Side-chain swaps in an antibody Fv directed at a mycobacterial monooxygenase

The target is an antibiotic biosynthesis monooxygenase from an unclassified Mycobacterium, and the sequence used may be a single domain of the protein. The binding site spans loops and the adjoining parts of helices and strands, and the binder is an antibody Fv. All structures and outcomes described here are predictions from a structural model, plausible but not verified by measurement.

Target sequence: MPVTVMLELRLKPDAVQAARELMHRTLQDTREFDGNLRTEVLVDDDDEAHWLIYELWDTVEHDEAYRAFRAGEGKVTELPPLLAAPPVKTRYTASDI

Starting design: VH: QVQLVQSGAELKKPGSSVKVSCKASGYTSTLVWFNWVKQAPGQGLEWIGRILPEDSRAHYNQDFKDKATLTVDKSTNTAYMELSSLRSEDTAVYYCARRENPKKYDWGQGTLVTVSS VL: DIQMTQSPSTLSASVGDRVTITCKASENVYGLLSWYQQKPGKAPKLLIYGASNLFTGVPSRFSGSGSGTDFTLTISSLQPDDFATYYCGQSVRVPATFGQGTKVEVK

Predicted starting complex, target first:
Amino acid sequence: MPVTVMLELRLKPDAVQAARELMHRTLQDTREFDGNLRTEVLVDDDDEAHWLIYELWDTVEHDEAYRAFRAGEGKVTELPPLLAAPPVKTRYTASDI
Amino acid sequence: QVQLVQSGAELKKPGSSVKVSCKASGYTSTLVWFNWVKQAPGQGLEWIGRILPEDSRAHYNQDFKDKATLTVDKSTNTAYMELSSLRSEDTAVYYCARRENPKKYDWGQGTLVTVSS
Amino acid sequence: DIQMTQSPSTLSASVGDRVTITCKASENVYGLLSWYQQKPGKAPKLLIYGASNLFTGVPSRFSGSGSGTDFTLTISSLQPDDFATYYCGQSVRVPATFGQGTKVEVK
Repeated sequence: MPVTVMLELRLKPDAVQAARELMHRTLQDTREFDGNLRTEVLVDDDDEAHWLIYELWDTVEHDEAYRAFRAGEGKVTELPPLLAAPPVKTRYTASDI
Repeated sequence: QVQLVQSGAELKKPGSSVKVSCKASGYTSTLVWFNWVKQAPGQGLEWIGRILPEDSRAHYNQDFKDKATLTVDKSTNTAYMELSSLRSEDTAVYYCARRENPKKYDWGQGTLVTVSS
Repeated sequence: DIQMTQSPSTLSASVGDRVTITCKASENVYGLLSWYQQKPGKAPKLLIYGASNLFTGVPSRFSGSGSGTDFTLTISSLQPDDFATYYCGQSVRVPATFGQGTKVEVK
């Protein structure tokens, strides 16, 4: 059952270009991780330092495996210094509404 | 249910190329990867790469990046693998495989490609 | 690349035996480990996914266990249909990789 993850990033204003470069590399790994069906970076039209990373995962288990990877061996240690606030992750399941 | 039907066996000369097809029949989603796997005679399984019909995004085993090219026809849900500059070590059975969900995983019947002078 | 190492490479067994095959990954595969059965001249068939989930139609004598880097396939009472080669595989990161295979043959 596919699940959608939205990862909200609030960047420091002077870190946008560094974050762009970092996330370009980082999301390459994300897109190659088992179960990733799509990953897109959405930039707020009114705030270039406010991003939503849209991720589509094949199953909840694939999302959880990816998060465990990023909590351990795949930790992106360069990201926290670029953030103005902690990332916010929310997982959704498609509704029939 | 979904079945994967591959094109028939190929006998090729060194230096030529071959294109193997894998058609998914039955109900299928475009958000399901086609995987390609090589099995040389008497050997184990070696992953070549995968392609997603939804957007044609492909990922390759680096060992095959100069050997294999993956394409897909979204409208017919048919994946293709082209092997270039064939050599004798390319002689193998080539499988395609798909997992539509955890309960529905299928392999094609395999395509024997023989490269000999 | 994540290397998958199976043990043993060959196993001789009799009908009724309990058979255990191990698979060790060089890195954590986060429980996303599959087991396949292959008979000569045939395509592989999925037995176990997610380390321990039995694929549809697979007999209950097959079971999988393990986590992190260490995984086991068990056949509780070997049947004549179970003489085959078994592979573990991961697709957690590109490239997907398989163990070298374990041939289960008649003692």

Binder residues carry the prefix H: or L: for the heavy or light chain, and target residues have no prefix. Numbering runs sequentially along each chain and follows no antibody convention. The site mixes acidic residues (Glu32, Asp34, Asp58 and Glu73) with nonpolar ones (Phe33, Leu37, Leu56, Ala65, Ala68 and Phe69), and also includes Arg38, Thr59 and His62. Each round applies one or two swaps to the best design so far, called the parent, and is judged against it.

Round 1 tries H:Arg57Asp/L:Tyr30Phe. Taken as a pair, the swaps appear to disfavor binding in the model. In the parent, H:Arg57 of CDR-H2 hydrogen bonds to the backbone of Leu37, while L:Tyr30 of CDR-L1 lies against the helical patch of Ala65, Ala68 and Phe69. The variant cannot be placed reliably on the target, so its contacts are unknown. A short, negative aspartate is unlikely to reproduce the arginine's bond, but either swap could be responsible, and neither is kept.

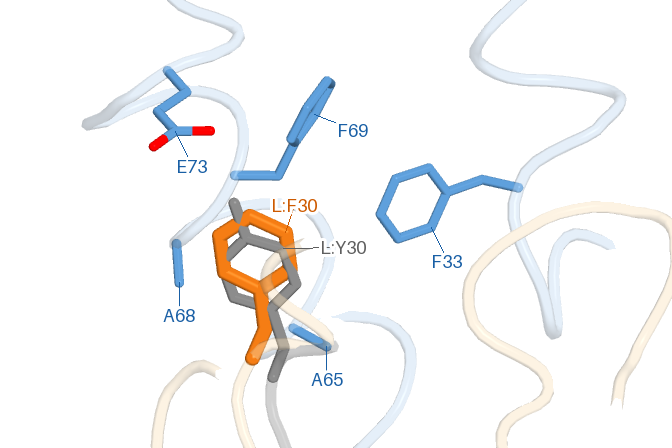
L:Tyr30Phe is shown with the old side chain in gray, the new one in orange, and target residues Phe33, Ala65, Ala68, Phe69 and Glu73 in blue. Here and below, any dashes link polar atoms that lie close in one sampled model; a bond that most other predictions lack is treated as absent in the text.

Round 2 tests H:Phe34Tyr/H:Lys103Glu on the target, and the prediction is a probable improvement. Neither position, in CDR-H1 and CDR-H3 respectively, holds a steady contact with the target before or after, and H:Arg99 even loses its salt bridge to Asp58. The contacts therefore do not explain the gain, which may arise indirectly through loop shape. Both swaps are carried forward.

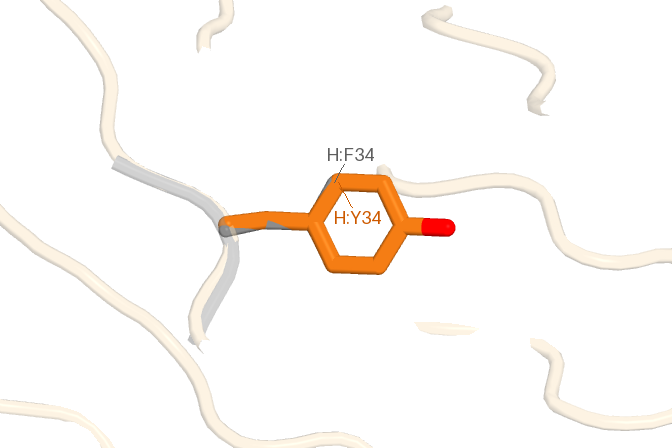
H:Phe34Tyr is shown, with no target residue close enough to be drawn.

The thing to know about H:Arg99Pro/H:Asn101Ile, in round 3, is that it is predicted to weaken the interaction greatly. In the parent's CDR-H3, H:Arg99 forms a salt bridge with Asp34 and a hydrogen bond with His62, whereas H:Asn101 only grazes Asp58. No dependable arrangement emerges for the variant. Proline offers neither charge nor a hydrogen bond donor and constrains the backbone, which plausibly accounts for the damage, although the isoleucine may contribute. The parent stands.

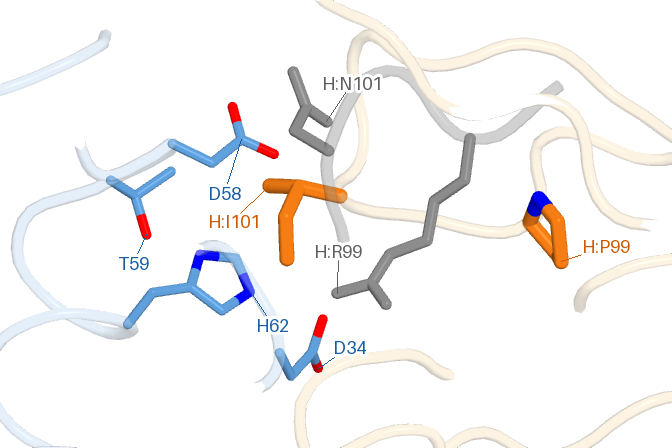
H:Arg99Pro/H:Asn101Ile is laid onto the parent's pose beside Asp34, Asp58, Thr59 and His62.

Following H:Leu31Gln/L:Asn28Lys in round 4, the binder is expected to hold the target far less tightly. In the parent, H:Leu31 of CDR-H1 rests against Leu37, and L:Asn28 of CDR-L1 is at the edge of contact with Glu73. A lysine there might seem to suit the glutamate, but the variant's position is too uncertain to show any such pairing. Putting a polar amide into a contact between leucines is one possible cost. Both swaps are discarded.

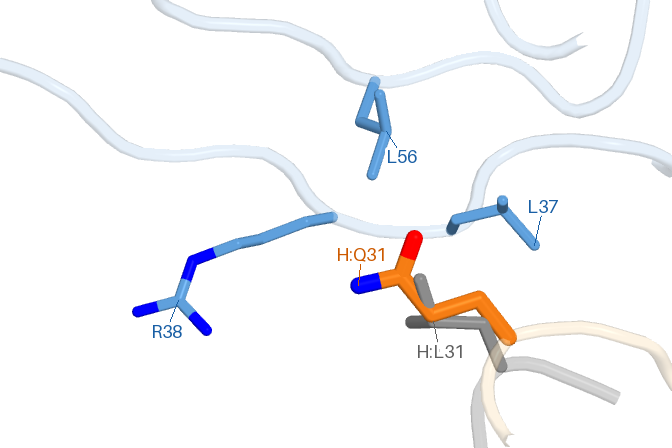
H:Leu31Gln is shown with Leu37, Arg38 and Leu56.

In round 5, the computed binding verdict on H:Tyr34Phe/L:Ser91Pro is steady. The heavy-chain swap restores the original phenylalanine, still without a lasting target contact. In CDR-L3, the hydrogen bond from L:Ser91 to Asp34 gives way to a proline ring lying against the same residue. The serine's bond thus seems dispensable, unless the two swaps offset each other. With nothing gained, the parent is retained.

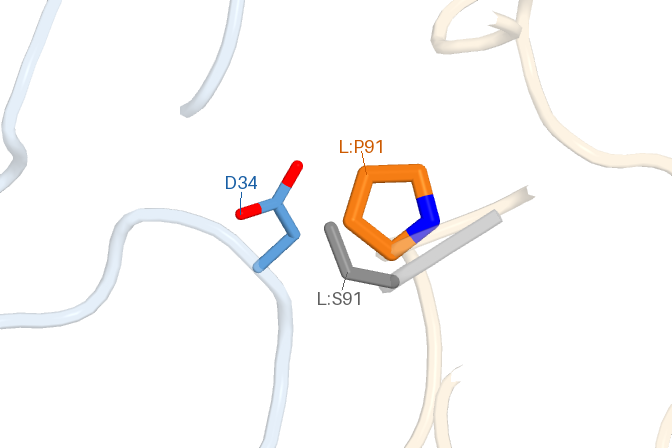
L:Ser91Pro is shown next to Asp34.

Taken together, the swaps of round 6, H:Arg99Tyr/L:Tyr30Phe, appear to disfavor binding in the model. Tyrosine at H:99 gives up the salt bridge to Asp34 and the hydrogen bond to His62, and merely brushes Asp58. Phenylalanine at L:30 still covers Ala65, Ala68 and Phe69 but, having no hydroxyl, loses the hydrogen bond that this parent's tyrosine makes to Glu73. Both swaps remove polar links to acidic residues, a likely source of the decline, and neither is kept.

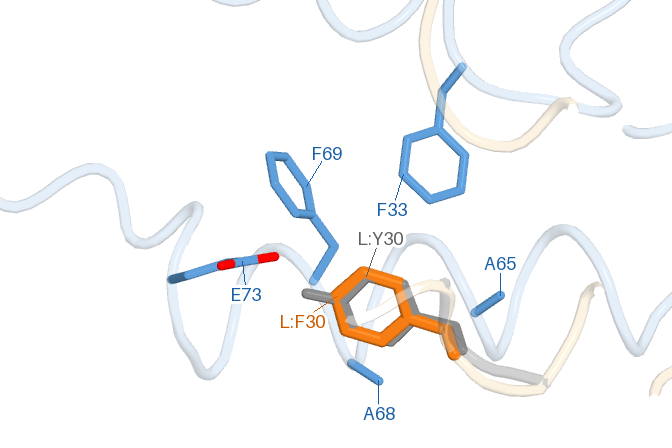
L:Tyr30Phe is shown among Phe33, Ala65, Ala68, Phe69 and Glu73.

Round 7 tests H:Glu100Ser/L:Tyr30Ser on the target, and the prediction is a probable impairment, and a large one. H:Glu100 of CDR-H3 has only marginal contact with Asp58 in the parent, whereas L:Tyr30 both covers the helical patch and bonds to Glu73. The model finds no trustworthy placement for the variant. Serine keeps a hydroxyl but lacks the ring's surface and reach, so it probably leaves the patch exposed, though the heavy-chain swap may also matter. The parent is unchanged.

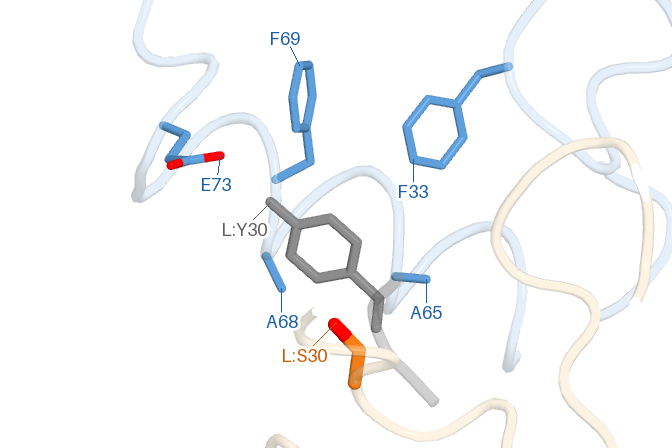
L:Tyr30Ser is shown with Phe33, Ala65, Ala68, Phe69 and Glu73.

The point about H:Leu52Phe/L:Ser91Pro, in round 8, is that it is predicted to strengthen the interaction. H:Leu52 in CDR-H2 scarcely reaches Leu37, but the larger phenylalanine settles against it. Proline at L:91 again exchanges a hydrogen bond for close contact with Asp34, and H:Arg99 regains its salt bridge to Asp58. Since the proline brought no evident gain in round 5, fuller burial of the nonpolar Leu37 is the likelier explanation. Both swaps enter the parent.

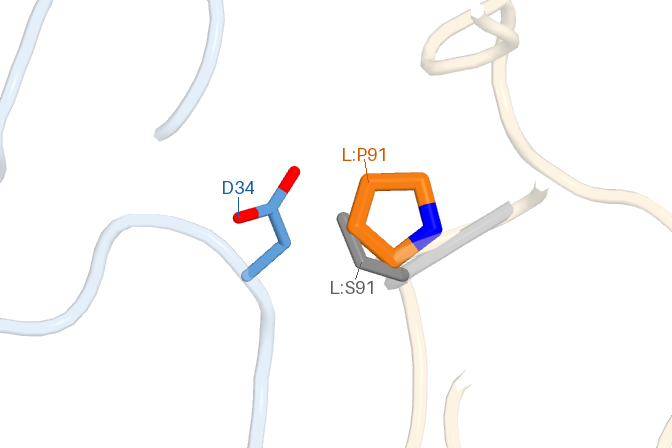
L:Ser91Pro is shown beside Asp34.

Following L:Tyr30Phe/L:Leu32Phe in round 9, the binder is expected to bind much less tightly. L:Phe30 keeps the helical patch and adds Phe33, but loses the bond to Glu73. Nearby in CDR-L1, L:Leu32 fits against Asp34, His62 and Ala65, and its replacement trades Asp34 for Glu61. The heavy chain also loses the salt bridges from H:Glu54 to Arg38 and from H:Arg99 to Asp58. Added bulk may shift the whole Fv, so that new local contacts come at the price of distant ones. The pair is dropped.

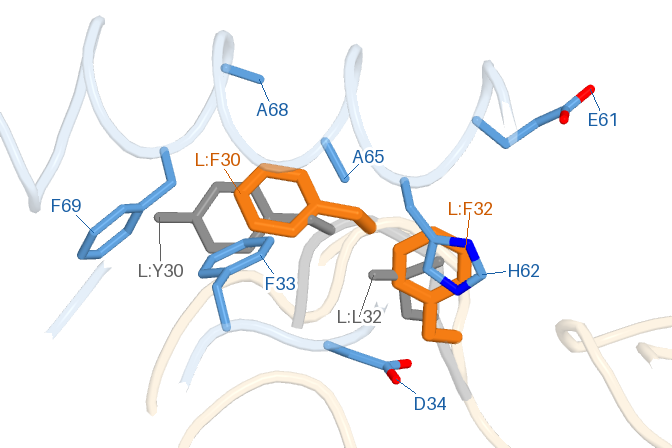
L:Tyr30Phe/L:Leu32Phe is shown with Phe33, Asp34, Glu61, His62, Ala65, Ala68 and Phe69.

Taken on its own in round 10, H:Tyr34Phe appears to be binding-neutral in the model. Neither ring engages the target steadily. The bond from L:Tyr30 to Glu73 disappears without evident cost, which suggests that it matters little by itself. The result also points to H:Lys103Glu as the likelier source of the gain in round 2. Moreover, this variant differs from that of round 5 only by H:Phe52, yet matches a better parent, which supports crediting that ring. The parent keeps H:Tyr34.

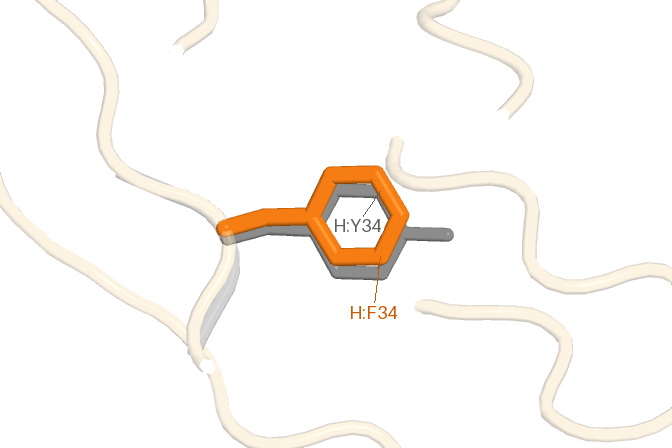
H:Tyr34Phe is shown, with no target residue near enough to appear.

In round 11, the computed binding verdict on H:Pro53Leu is improved. Neither proline nor leucine at this CDR-H2 position makes a persistent contact with the target, so the contacts offer no explanation. Releasing the proline's backbone constraint might let the loop present the neighboring H:Phe52 more favorably, but this is conjecture. The gain belongs to this swap alone, and it is carried forward.

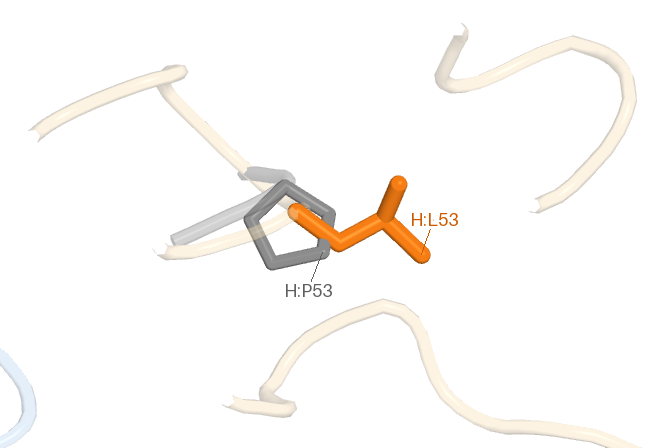
H:Pro53Leu is shown, with no target residue within drawing range.

Taken as a pair in round 12, H:Arg57Trp/L:Leu32Lys appears to disfavor binding strongly in the model. The parent uses H:Arg57 to bond to the Leu37 backbone and L:Leu32 to fill the space by Asp34, His62 and Ala65. The variant has no well-defined position on the target. A rigid indole may be unable to copy the arginine's bonding geometry, and lysine may be costly to bury even near Asp34. Their effects cannot be separated, and neither is kept.

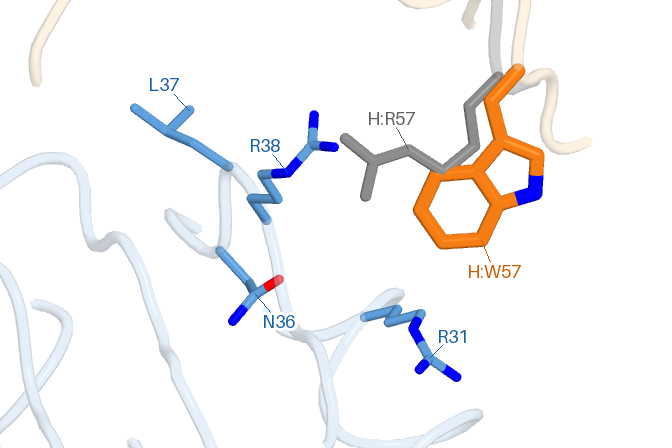
H:Arg57Trp is laid onto the parent's pose near Arg31, Asn36, Leu37 and Arg38.

Round 13 tests H:Arg99Lys/H:Glu100Met on the target, and the prediction is a probable impairment. Lysine preserves the salt bridge to Asp34 but loses the arginine's links to Asp58 and His62, while methionine skims Asp58 much as glutamate does. New hydrogen bonds, from H:Arg50 to the Arg31 backbone and from the H:Asn101 backbone to Asp58, do not make up the difference. Positive charge alone seems insufficient at H:99, presumably because the broad guanidinium group spans partners that a single amine cannot. The parent stands.

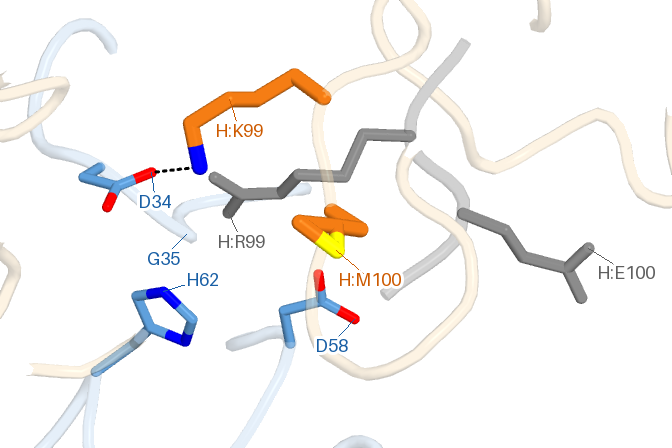
H:Arg99Lys/H:Glu100Met is shown with Asp34, Gly35, Asp58 and His62.

The thing to know about H:Arg99Lys/L:Tyr30Ala, in round 14, is that it is predicted to weaken the interaction severely. It replaces both the arginine that joins Asp34, Asp58 and His62 and the tyrosine that covers the helical patch, and the resulting complex cannot be modelled with confidence. The fall is larger than with the same lysine in round 13, which suggests that cutting the ring back to a methyl group adds its own penalty. Both swaps are rejected.

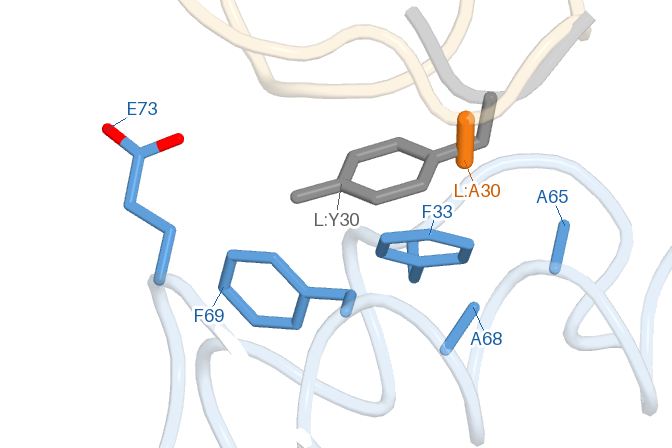
L:Tyr30Ala is shown with Phe33, Ala65, Ala68, Phe69 and Glu73.

Following H:Trp33Gly/L:Arg93Met in round 15, the binder is expected to hold the target far more weakly. In the parent, H:Trp33 of CDR-H1 makes only glancing contact with Asn36 and Leu37, and L:Arg93 of CDR-L3 lies against Phe33 and Phe69. The variant's contacts cannot be established. Glycine may remove support for the heavy-chain loops, and methionine would forfeit any attraction between a cation and the aromatic rings. Neither swap is adopted.

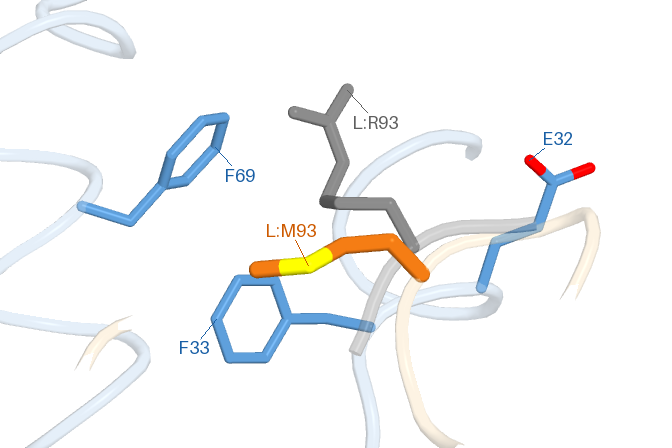
L:Arg93Met is laid onto the parent's pose beside Glu32, Phe33 and Phe69.

The best design overall is that of round 11, which carries H:Phe34Tyr/H:Leu52Phe/H:Pro53Leu/H:Lys103Glu/L:Ser91Pro. It is predicted to bind far better than the starting design, and its interface is modelled with moderate confidence.

Final design: VH: QVQLVQSGAELKKPGSSVKVSCKASGYTSTLVWYNWVKQAPGQGLEWIGRIFLEDSRAHYNQDFKDKATLTVDKSTNTAYMELSSLRSEDTAVYYCARRENPEKYDWGQGTLVTVSS VL: DIQMTQSPSTLSASVGDRVTITCKASENVYGLLSWYQQKPGKAPKLLIYGASNLFTGVPSRFSGSGSGTDFTLTISSLQPDDFATYYCGQPVRVPATFGQGTKVEVK

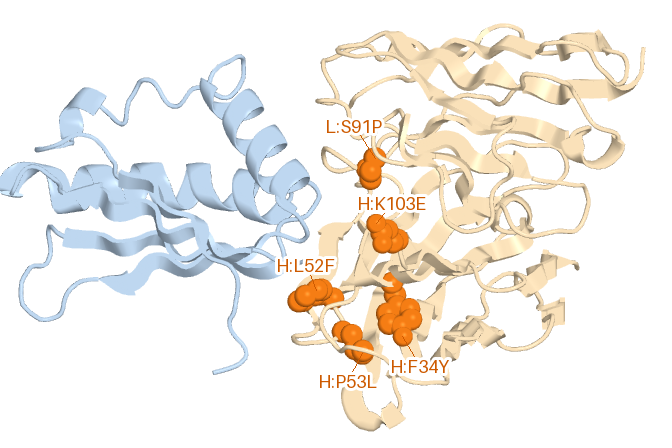
The whole final complex is shown with the target in pale blue, the binder in pale orange, and the side chains that differ from the start as orange spheres.

Against this target, the predictions favor an arginine at H:99 to join Asp34, Asp58 and His62, a tyrosine at L:30 to cover Ala65, Ala68 and Phe69, and a leucine at L:32 beside it. Around Leu37 they favor phenylalanine at H:52 for nonpolar contact and arginine at H:57 to reach the backbone. H:Arg50, H:His59 and L:Val94 at Glu32, L:Val92 at Phe33 and Asp34, and H:Pro102 at Thr59 also carry the interface, but remain untested. Outside the contacts, leucine at H:53 and probably glutamate at H:103 are favored, while H:34 accepts tyrosine or phenylalanine. At the interface, L:91 seems to accept serine or proline.

Because every unfavorable swap came with a partner, the cautions are inferences. The predictions argue against replacing H:Arg99, even with lysine, or giving up H:Arg57 or L:Arg93. They likewise disfavor shrinking L:Tyr30 or H:Trp33, making H:Leu31 polar, and putting bulk or charge at L:32.